Engineer: The target is a cupin type-2 domain-containing protein: MNIGEYKQLASLIRDTDVYKVYDLTQLNQLNVSLTELHIHKSTSGHAHDAADEVYFFIDGVGTIEIDGEKFKVKPGDMITVPGGKFHKVYNEGDKDLNFWTVFEKYEGRGK

The starting binder is a 72-residue minibinder: MKKKKKLRITKKEAIKLLRLFLREIENGEVPEVVLPLFSDMIDALGELVDEDDEEIIRLARSIIKKMQDKSN

This is the structural model for those sequences.
Amino acid sequence: MNIGEYKQLASLIRDTDVYKVYDLTQLNQLNVSLTELHIHKSTSGHAHDAADEVYFFIDGVGTIEIDGEKFKVKPGDMITVPGGKFHKVYNEGDKDLNFWTVFEKYEGRGK
Amino acid sequence: MKKKKKLRITKKEAIKLLRLFLREIENGEVPEVVLPLFSDMIDALGELVDEDDEEIIRLARSIIKKMQDKSN
Repeated sequence: MNIGEYKQLASLIRDTDVYKVYDLTQLNQLNVSLTELHIHKSTSGHAHDAADEVYFFIDGVGTIEIDGEKFKVKPGDMITVPGGKFHKVYNEGDKDLNFWTVFEKYEGRGK
Repeated sequence: MKKKKKLRITKKEAIKLLRLFLREIENGEVPEVVLPLFSDMIDALGELVDEDDEEIIRLARSIIKKMQDKSN
């Protein structure tokens, strides 16, 4: 996977002290997102009403919380989150926690 | 890579996701750089479906391979 090439095609939609998020917005059915979650930070947590999401963790270690249940994550882990479930990712490692998400496109994404 | 799924989704939900992946690939607009990611996710979702749905998986993999071979 060429991350640099992906970043050239994607849009940097978030760049904060929490994370960087690069979205590929040109697709018709799916959103692709690369997240670089900074040390000791966590995502805001949310639930999508209908959208199933596939997470693929590629570097770093942490935890994903899904409807209150917590699962350790490491490089190579792939986890599906059913639509409607609350989920939140925590970086518990000593470097950025990098992961992909792919999910069904919906209005209001990324704003 | 395919060792663990931490959260089960239903077979029906997995098929829905696979159909979305297939529609996206058939549009021909998926950048080559993300095709390995799609292939890995399709493989993982494919472990949740039975023999009756294997044709969807084979078609998606065939399209991905064709697109990757075109670039190599």

What is the site like?

Analyst: It is largely a hydrophobic face of target strands, including V54, F56, M78, W100 and V102, bordered by loops and an N-terminal helix. The binder meets it with two helices and its own N-terminal loop. Every structure and outcome here comes from computational prediction, with no lab measurement.

Engineer: Binder I9 rests against target T80, which binder L45 only grazes. What would you anticipate from I9M with L45D?

Analyst: A large decline in predicted binding. The mutant cannot be placed reliably on the target. Aspartate may be costly near a hydrophobic face, but this pair doesn't separate the edits.

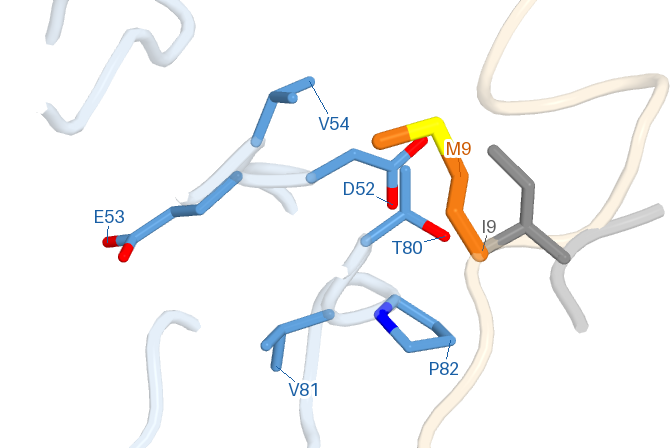
I9M laid onto the earlier pose, with the old side chain gray, the new one orange, and target residues including V54 and T80 blue. The close-ups each come from a single predicted structure, whose polar contacts are dashed; some don't hold up in repeat predictions, and the text doesn't count them.

Engineer: Binder V34 touches target Y6 and L24. Is V34N predicted to be the better binder?

Analyst: No, predicted worse than the best design so far. The asparagine holds no lasting contact, and the pose shifts. A polar amide probably suits that greasy patch poorly.

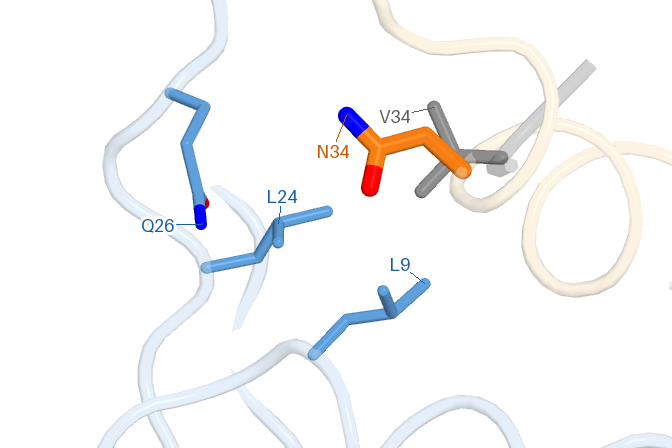
V34N near target L9, L24 and Q26, with the old binder laid onto the new pose.

Engineer: Binder E24 lies along target L27 to L30, hydrogen bonding to the backbone of N28, Q29 and L30. Binder P31 touches target L9 and L24. Does E24H with P31K gain or lose affinity?

Analyst: It is predicted to lose a great deal, and no dependable pose emerges. Histidine probably cannot reproduce the carboxylate's bonds, while lysine brings charge to a nonpolar patch. Either could be responsible.

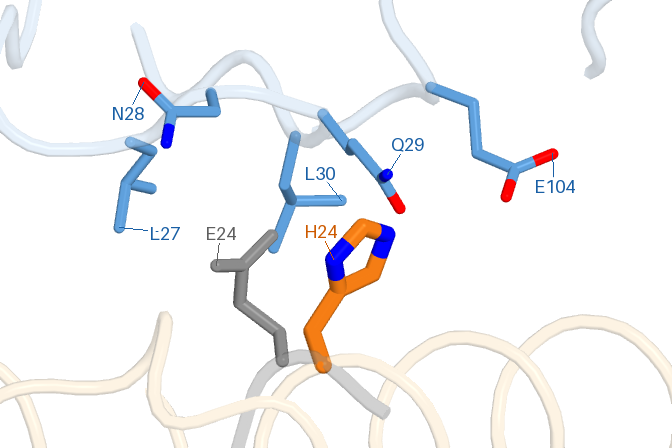
E24H beside target L27, N28, Q29 and L30.

Engineer: Binder L7 sits against target I66 and P82, and binder R23 against target Q29. What do L7F and R23E together do to affinity?

Analyst: They leave predicted affinity about where it was, so neither is kept. F7 only brushes target T80, and E23 hardly reaches Q29. The original contacts may contribute little.

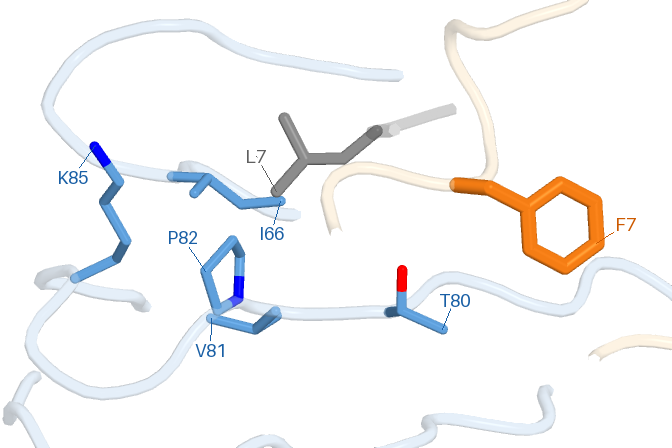
L7F among target I66, T80 and P82.

Engineer: Next is L7F, again replacing the leucine beside target I66 and P82, with K2F, where the lysine has no regular target partner. Does this qualify as an improvement?

Analyst: It qualifies; predicted binding goes up, making this the best design so far. F2 finds no partner either, but F7 meets target F71. Binder I9 trades target T80 for M78, adding a backbone hydrogen bond, and binder E13 bonds to T80. The loop may fit the strand better, though neither edit earns the credit alone.

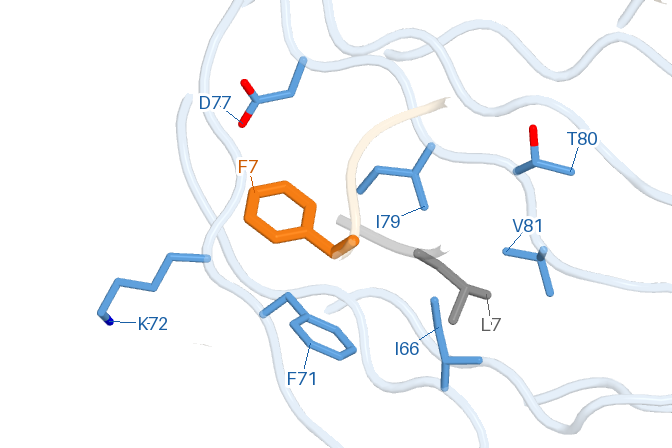
L7F with target I66, F71 and T80.

Engineer: What is the expected outcome of E24D, shortening the binder glutamate that grips the backbone of target N28 to L30?

Analyst: Probably diminished binding. Aspartate keeps all those hydrogen bonds, but the binder loses its F7 contact with target F71, and its bonds to target M78 and T80. The shorter reach may pull the binder out of position.

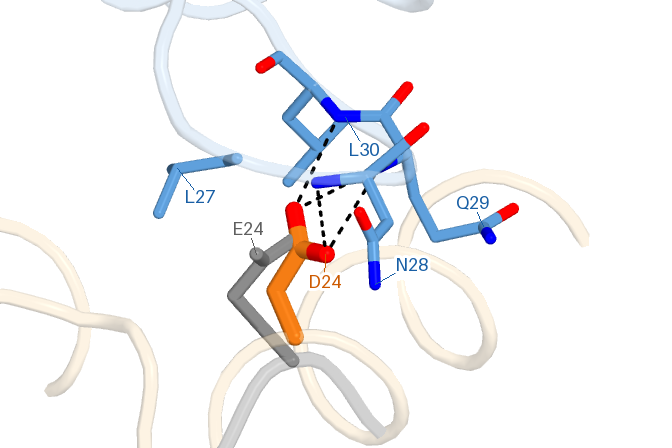
E24D beside target L27 to L30.

Engineer: Binder R23 now hydrogen bonds to target Q29, and binder L37 touches target M1, V32 and W100. What do you anticipate for R23E with L37M?

Analyst: Essentially no predicted change, so the best design so far stands. E23 touches Q29 without the bond, and M37 exchanges M1 for target V102. Flexible, nonpolar methionine seems a reasonable substitute here.

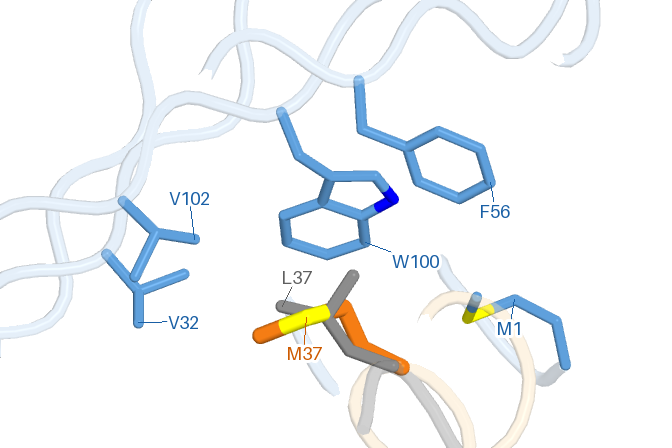
L37M among target M1, V32, W100 and V102.

Engineer: Binder F7 contacts target F71, and binder M41 contacts target F56, M78 and V102. Is F7Y with M41L predicted to bind better?

Analyst: No, predicted worse. Y7 adds target I66, P82, K85 and a backbone bond to T80, yet L41 retains only F56. Losing methionine's reach in the middle of the site may outweigh gains at the edge, though neither edit is isolated.

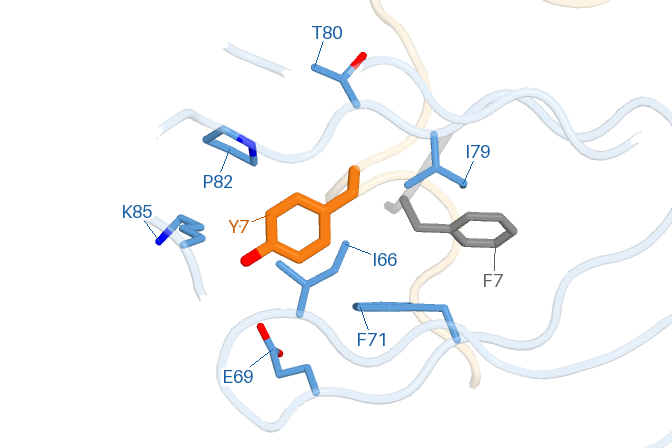
F7Y among target I66, F71, T80, P82 and K85.

Engineer: Binder P36, in the second helix, leans on target M1. Does P36D gain or lose affinity?

Analyst: It gains predicted affinity and becomes the best design so far. D36 still touches M1, and binder N27 picks up a hydrogen bond with target N28. The local contacts don't explain the gain; perhaps the helix settles better without proline.

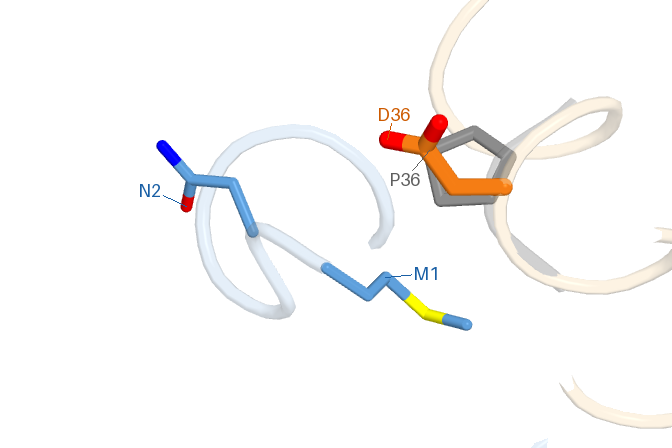
P36D beside target M1 and N2.

Engineer: Binder E24 still holds the target's N28 to L30 backbone, while binder D40 skims target M1 and F56. What does E24P with D40F do to affinity?

Analyst: It sharply reduces predicted affinity. F40 settles against M1 and F56, but P24 touches only L30, without hydrogen bonds, and the binder's loop loses contacts with target F71 and M78. Proline cannot replace the carboxylate and may distort the helix, making it the likelier cause.

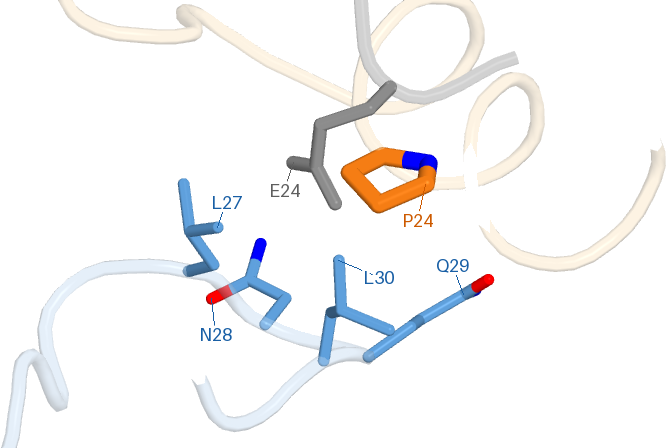
E24P beside target L27 to L30.

Engineer: Binder K5 is just within reach of target F71, and binder D36 touches target M1. Does K5R with D36L qualify as a gain?

Analyst: It doesn't; predicted binding is flat. R5 sits near the like-charged target K85, and L36 keeps the M1 contact. Unless the effects cancel, position 36 doesn't need a negative charge.

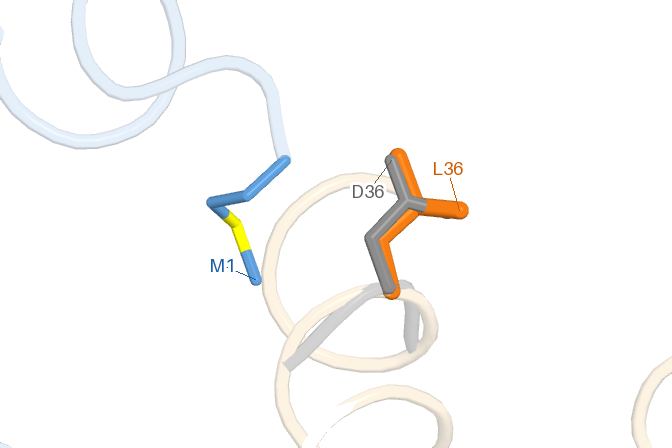
D36L next to target M1.

Engineer: Binder E13 hydrogen bonds to target T80, and binder V34 now lightly touches target L24 and L27. What is expected of E13M with V34N?

Analyst: Probably much weaker binding. M13 meets target V54 and gives up the T80 bond. N34 makes only faint contacts, and binder P31 leaves target L9. V34N is unfavorable alone in the starting design, so it likely contributes; the share due to E13M is uncertain.

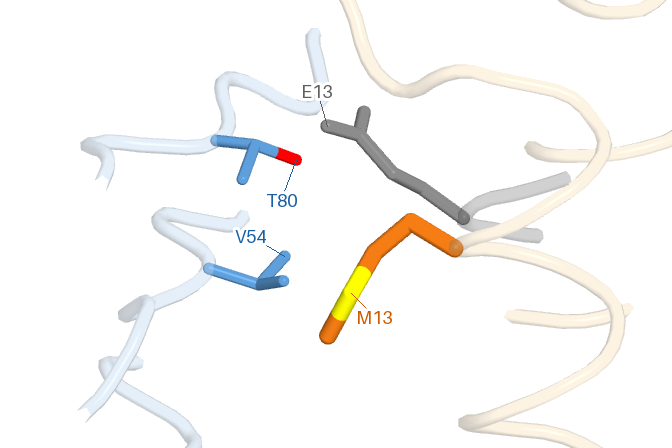
E13M with target V54 and T80.

Engineer: Binder I9 touches target M78 and pairs with its backbone. What would you anticipate from I9M alone?

Analyst: Essentially no change in predicted binding, and it isn't kept. M9 touches target V54 and M78. The bonds from I9 and E13 go, while binder R8 gains a backbone bond to target T80. This tolerance points to L45D in the first mutant, although the background differs.

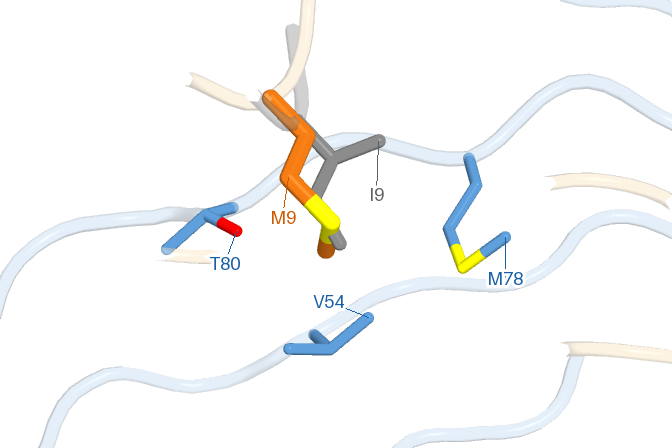
I9M among target V54, M78 and T80.

Engineer: Binder L17 contacts target V54, and binder L37 contacts target M1, F56 and W100. Is L17F with L37F the better binder in the predictions?

Analyst: No, predicted worse. F17 adds target L30, V102 and F103, while F37 trades F56 for V32 and V102. Two rings converging on V102 may crowd the interface despite touching more of it.

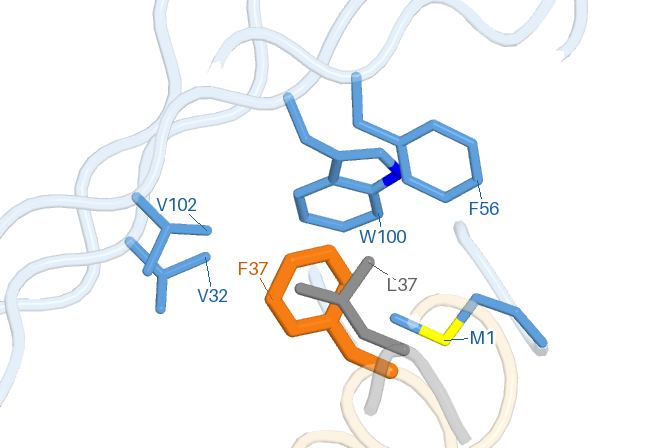
L37F among target M1, V32, F56, W100 and V102.

Engineer: Binder K5 grazes target F71, and binder R8 forms a salt bridge with target D77. Does K5N with R8M gain or lose affinity?

Analyst: It gains predicted affinity, so both edits enter the best design so far. N5 lies against F71, M8 stays beside D77, and binder K6 forms a salt bridge with target E69. Trimming positive charge may help this lysine-rich loop settle, but the edits' shares are unknown.

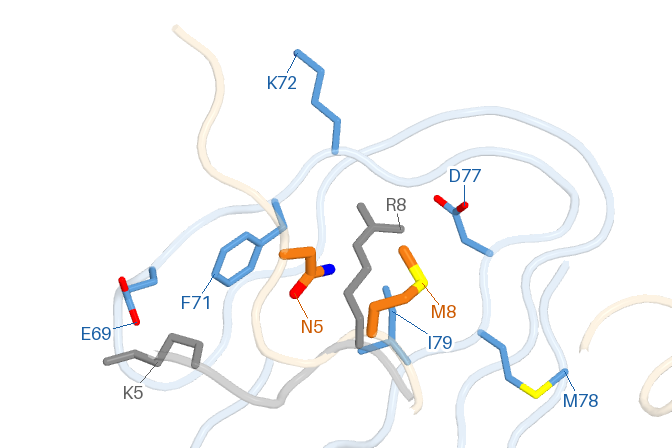
K5N and R8M near target E69, F71 and D77.

Engineer: Binder P31 rests on target L9, and binder D36 on target M1. What does P31V with D36T do to affinity?

Analyst: It greatly reduces predicted affinity. V31 keeps L9, T36 only brushes target M1 and N2, and binder L48 leaves target M78. Proline may shape the turn between the helices, or threonine may suit the helix poorly; the contacts don't decide it.

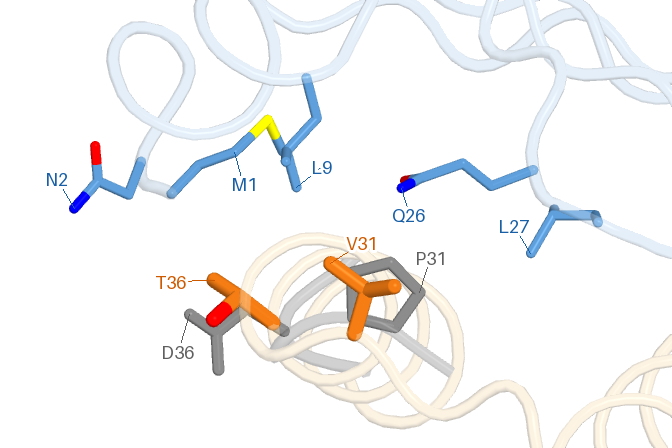
P31V and D36T near target M1, N2 and L9.

Engineer: Binder K6 has that salt bridge with target E69, and binder V33 touches target M1, E5 and Y6. Does K6G with V33Y qualify for keeping?

Analyst: It doesn't; predicted binding falls steeply. G6 loses the bridge, Y33 exchanges M1 for target L9, and binder F7 loses contact with target I66 and a backbone bond to T80. Glycine may loosen the loop, or tyrosine may be too bulky.

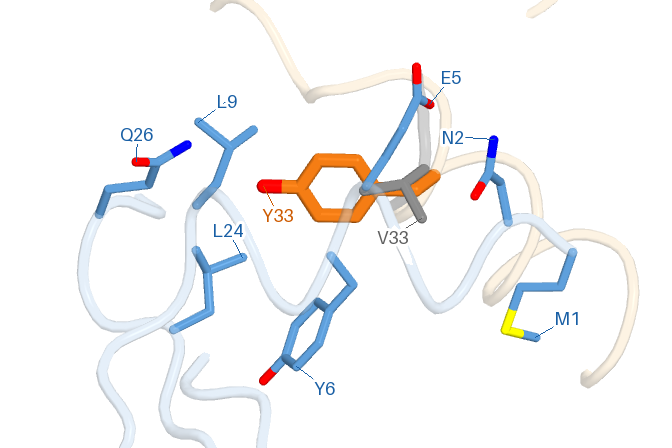
V33Y among target M1, E5, Y6 and L9.

Engineer: Binder V34 sits at the fringe of target L24 and L27. What is the expected outcome of V34I?

Analyst: Probably unchanged binding, so valine stays. I34 nestles against target Y6 and L24. Set beside V34N, this suggests that nonpolar character matters more than an extra carbon.

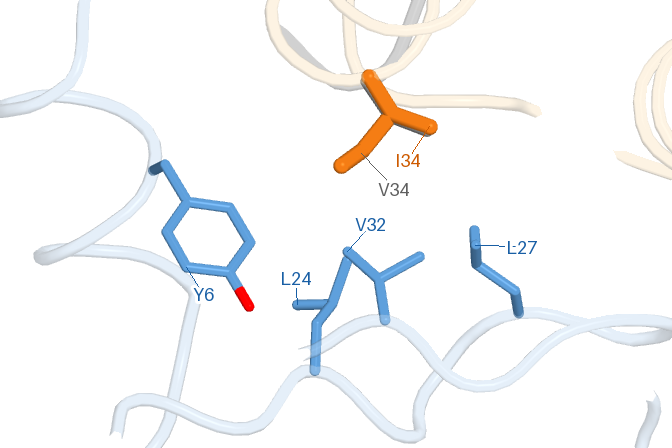
V34I among target Y6, L24 and L27.

Engineer: Binder P31 touches target L9, and binder A44 touches target F56. What do you anticipate for P31F with A44P?

Analyst: A large predicted decline. F31 adds target L27 and P44 moves to target M78, but binder F38 loses target L30 and binder M41 loses target V102. Removing proline from the turn or putting it inside a helix could each disturb the fold.

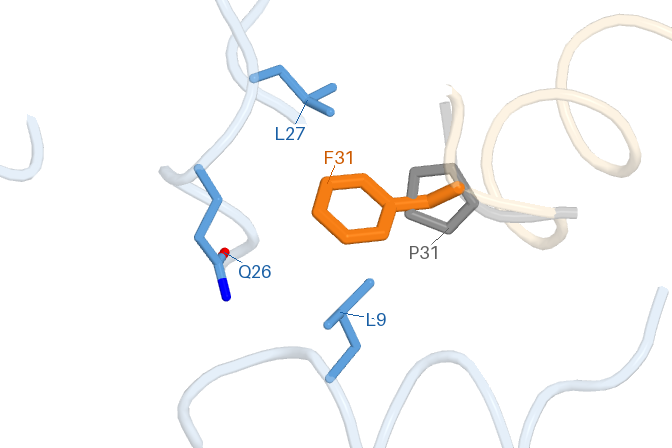
P31F beside target L9, Q26 and L27.

Engineer: Which design is best overall?

Analyst: The one carrying K2F, K5N, L7F, R8M and P36D. It is predicted to bind far better than the start, with a confidently modelled interface.

Its sequence is: MFKKNKFMITKKEAIKLLRLFLREIENGEVPEVVLDLFSDMIDALGELVDEDDEEIIRLARSIIKKMQDKSN

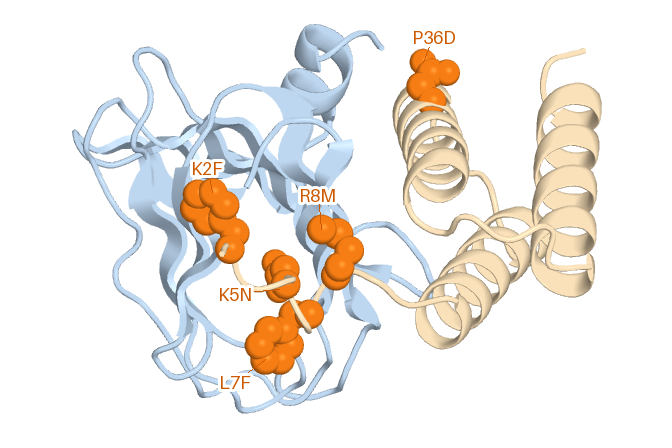
The final complex, with the target pale blue, the binder pale orange and the changed side chains as orange spheres.

Engineer: What does this target want from a binder?

Analyst: The predictions favor glutamate at binder position 24, bonding to the backbone of target N28 to L30; even aspartate does worse. They favor nonpolar side chains across the hydrophobic face: binder L17, L20, F21, F38 and L45, leucine or methionine at 37, and a far-reaching methionine at 41. Position 34 suits valine or isoleucine, and 36 does better with aspartate than proline.

In the favored binder loop, F7 meets target F71, K6 pairs with target E69, and the backbone bonds to target M78 and T80. Binder P31 looks worth retaining, though it only changes alongside other edits.

The predictions argue against asparagine at 34 and, with less certainty because the edits are paired, against aspartate at 45, new prolines within helices, glycine at 6, tyrosine at 33, and phenylalanines at both 17 and 37. More contacts alone do not ensure better predicted binding.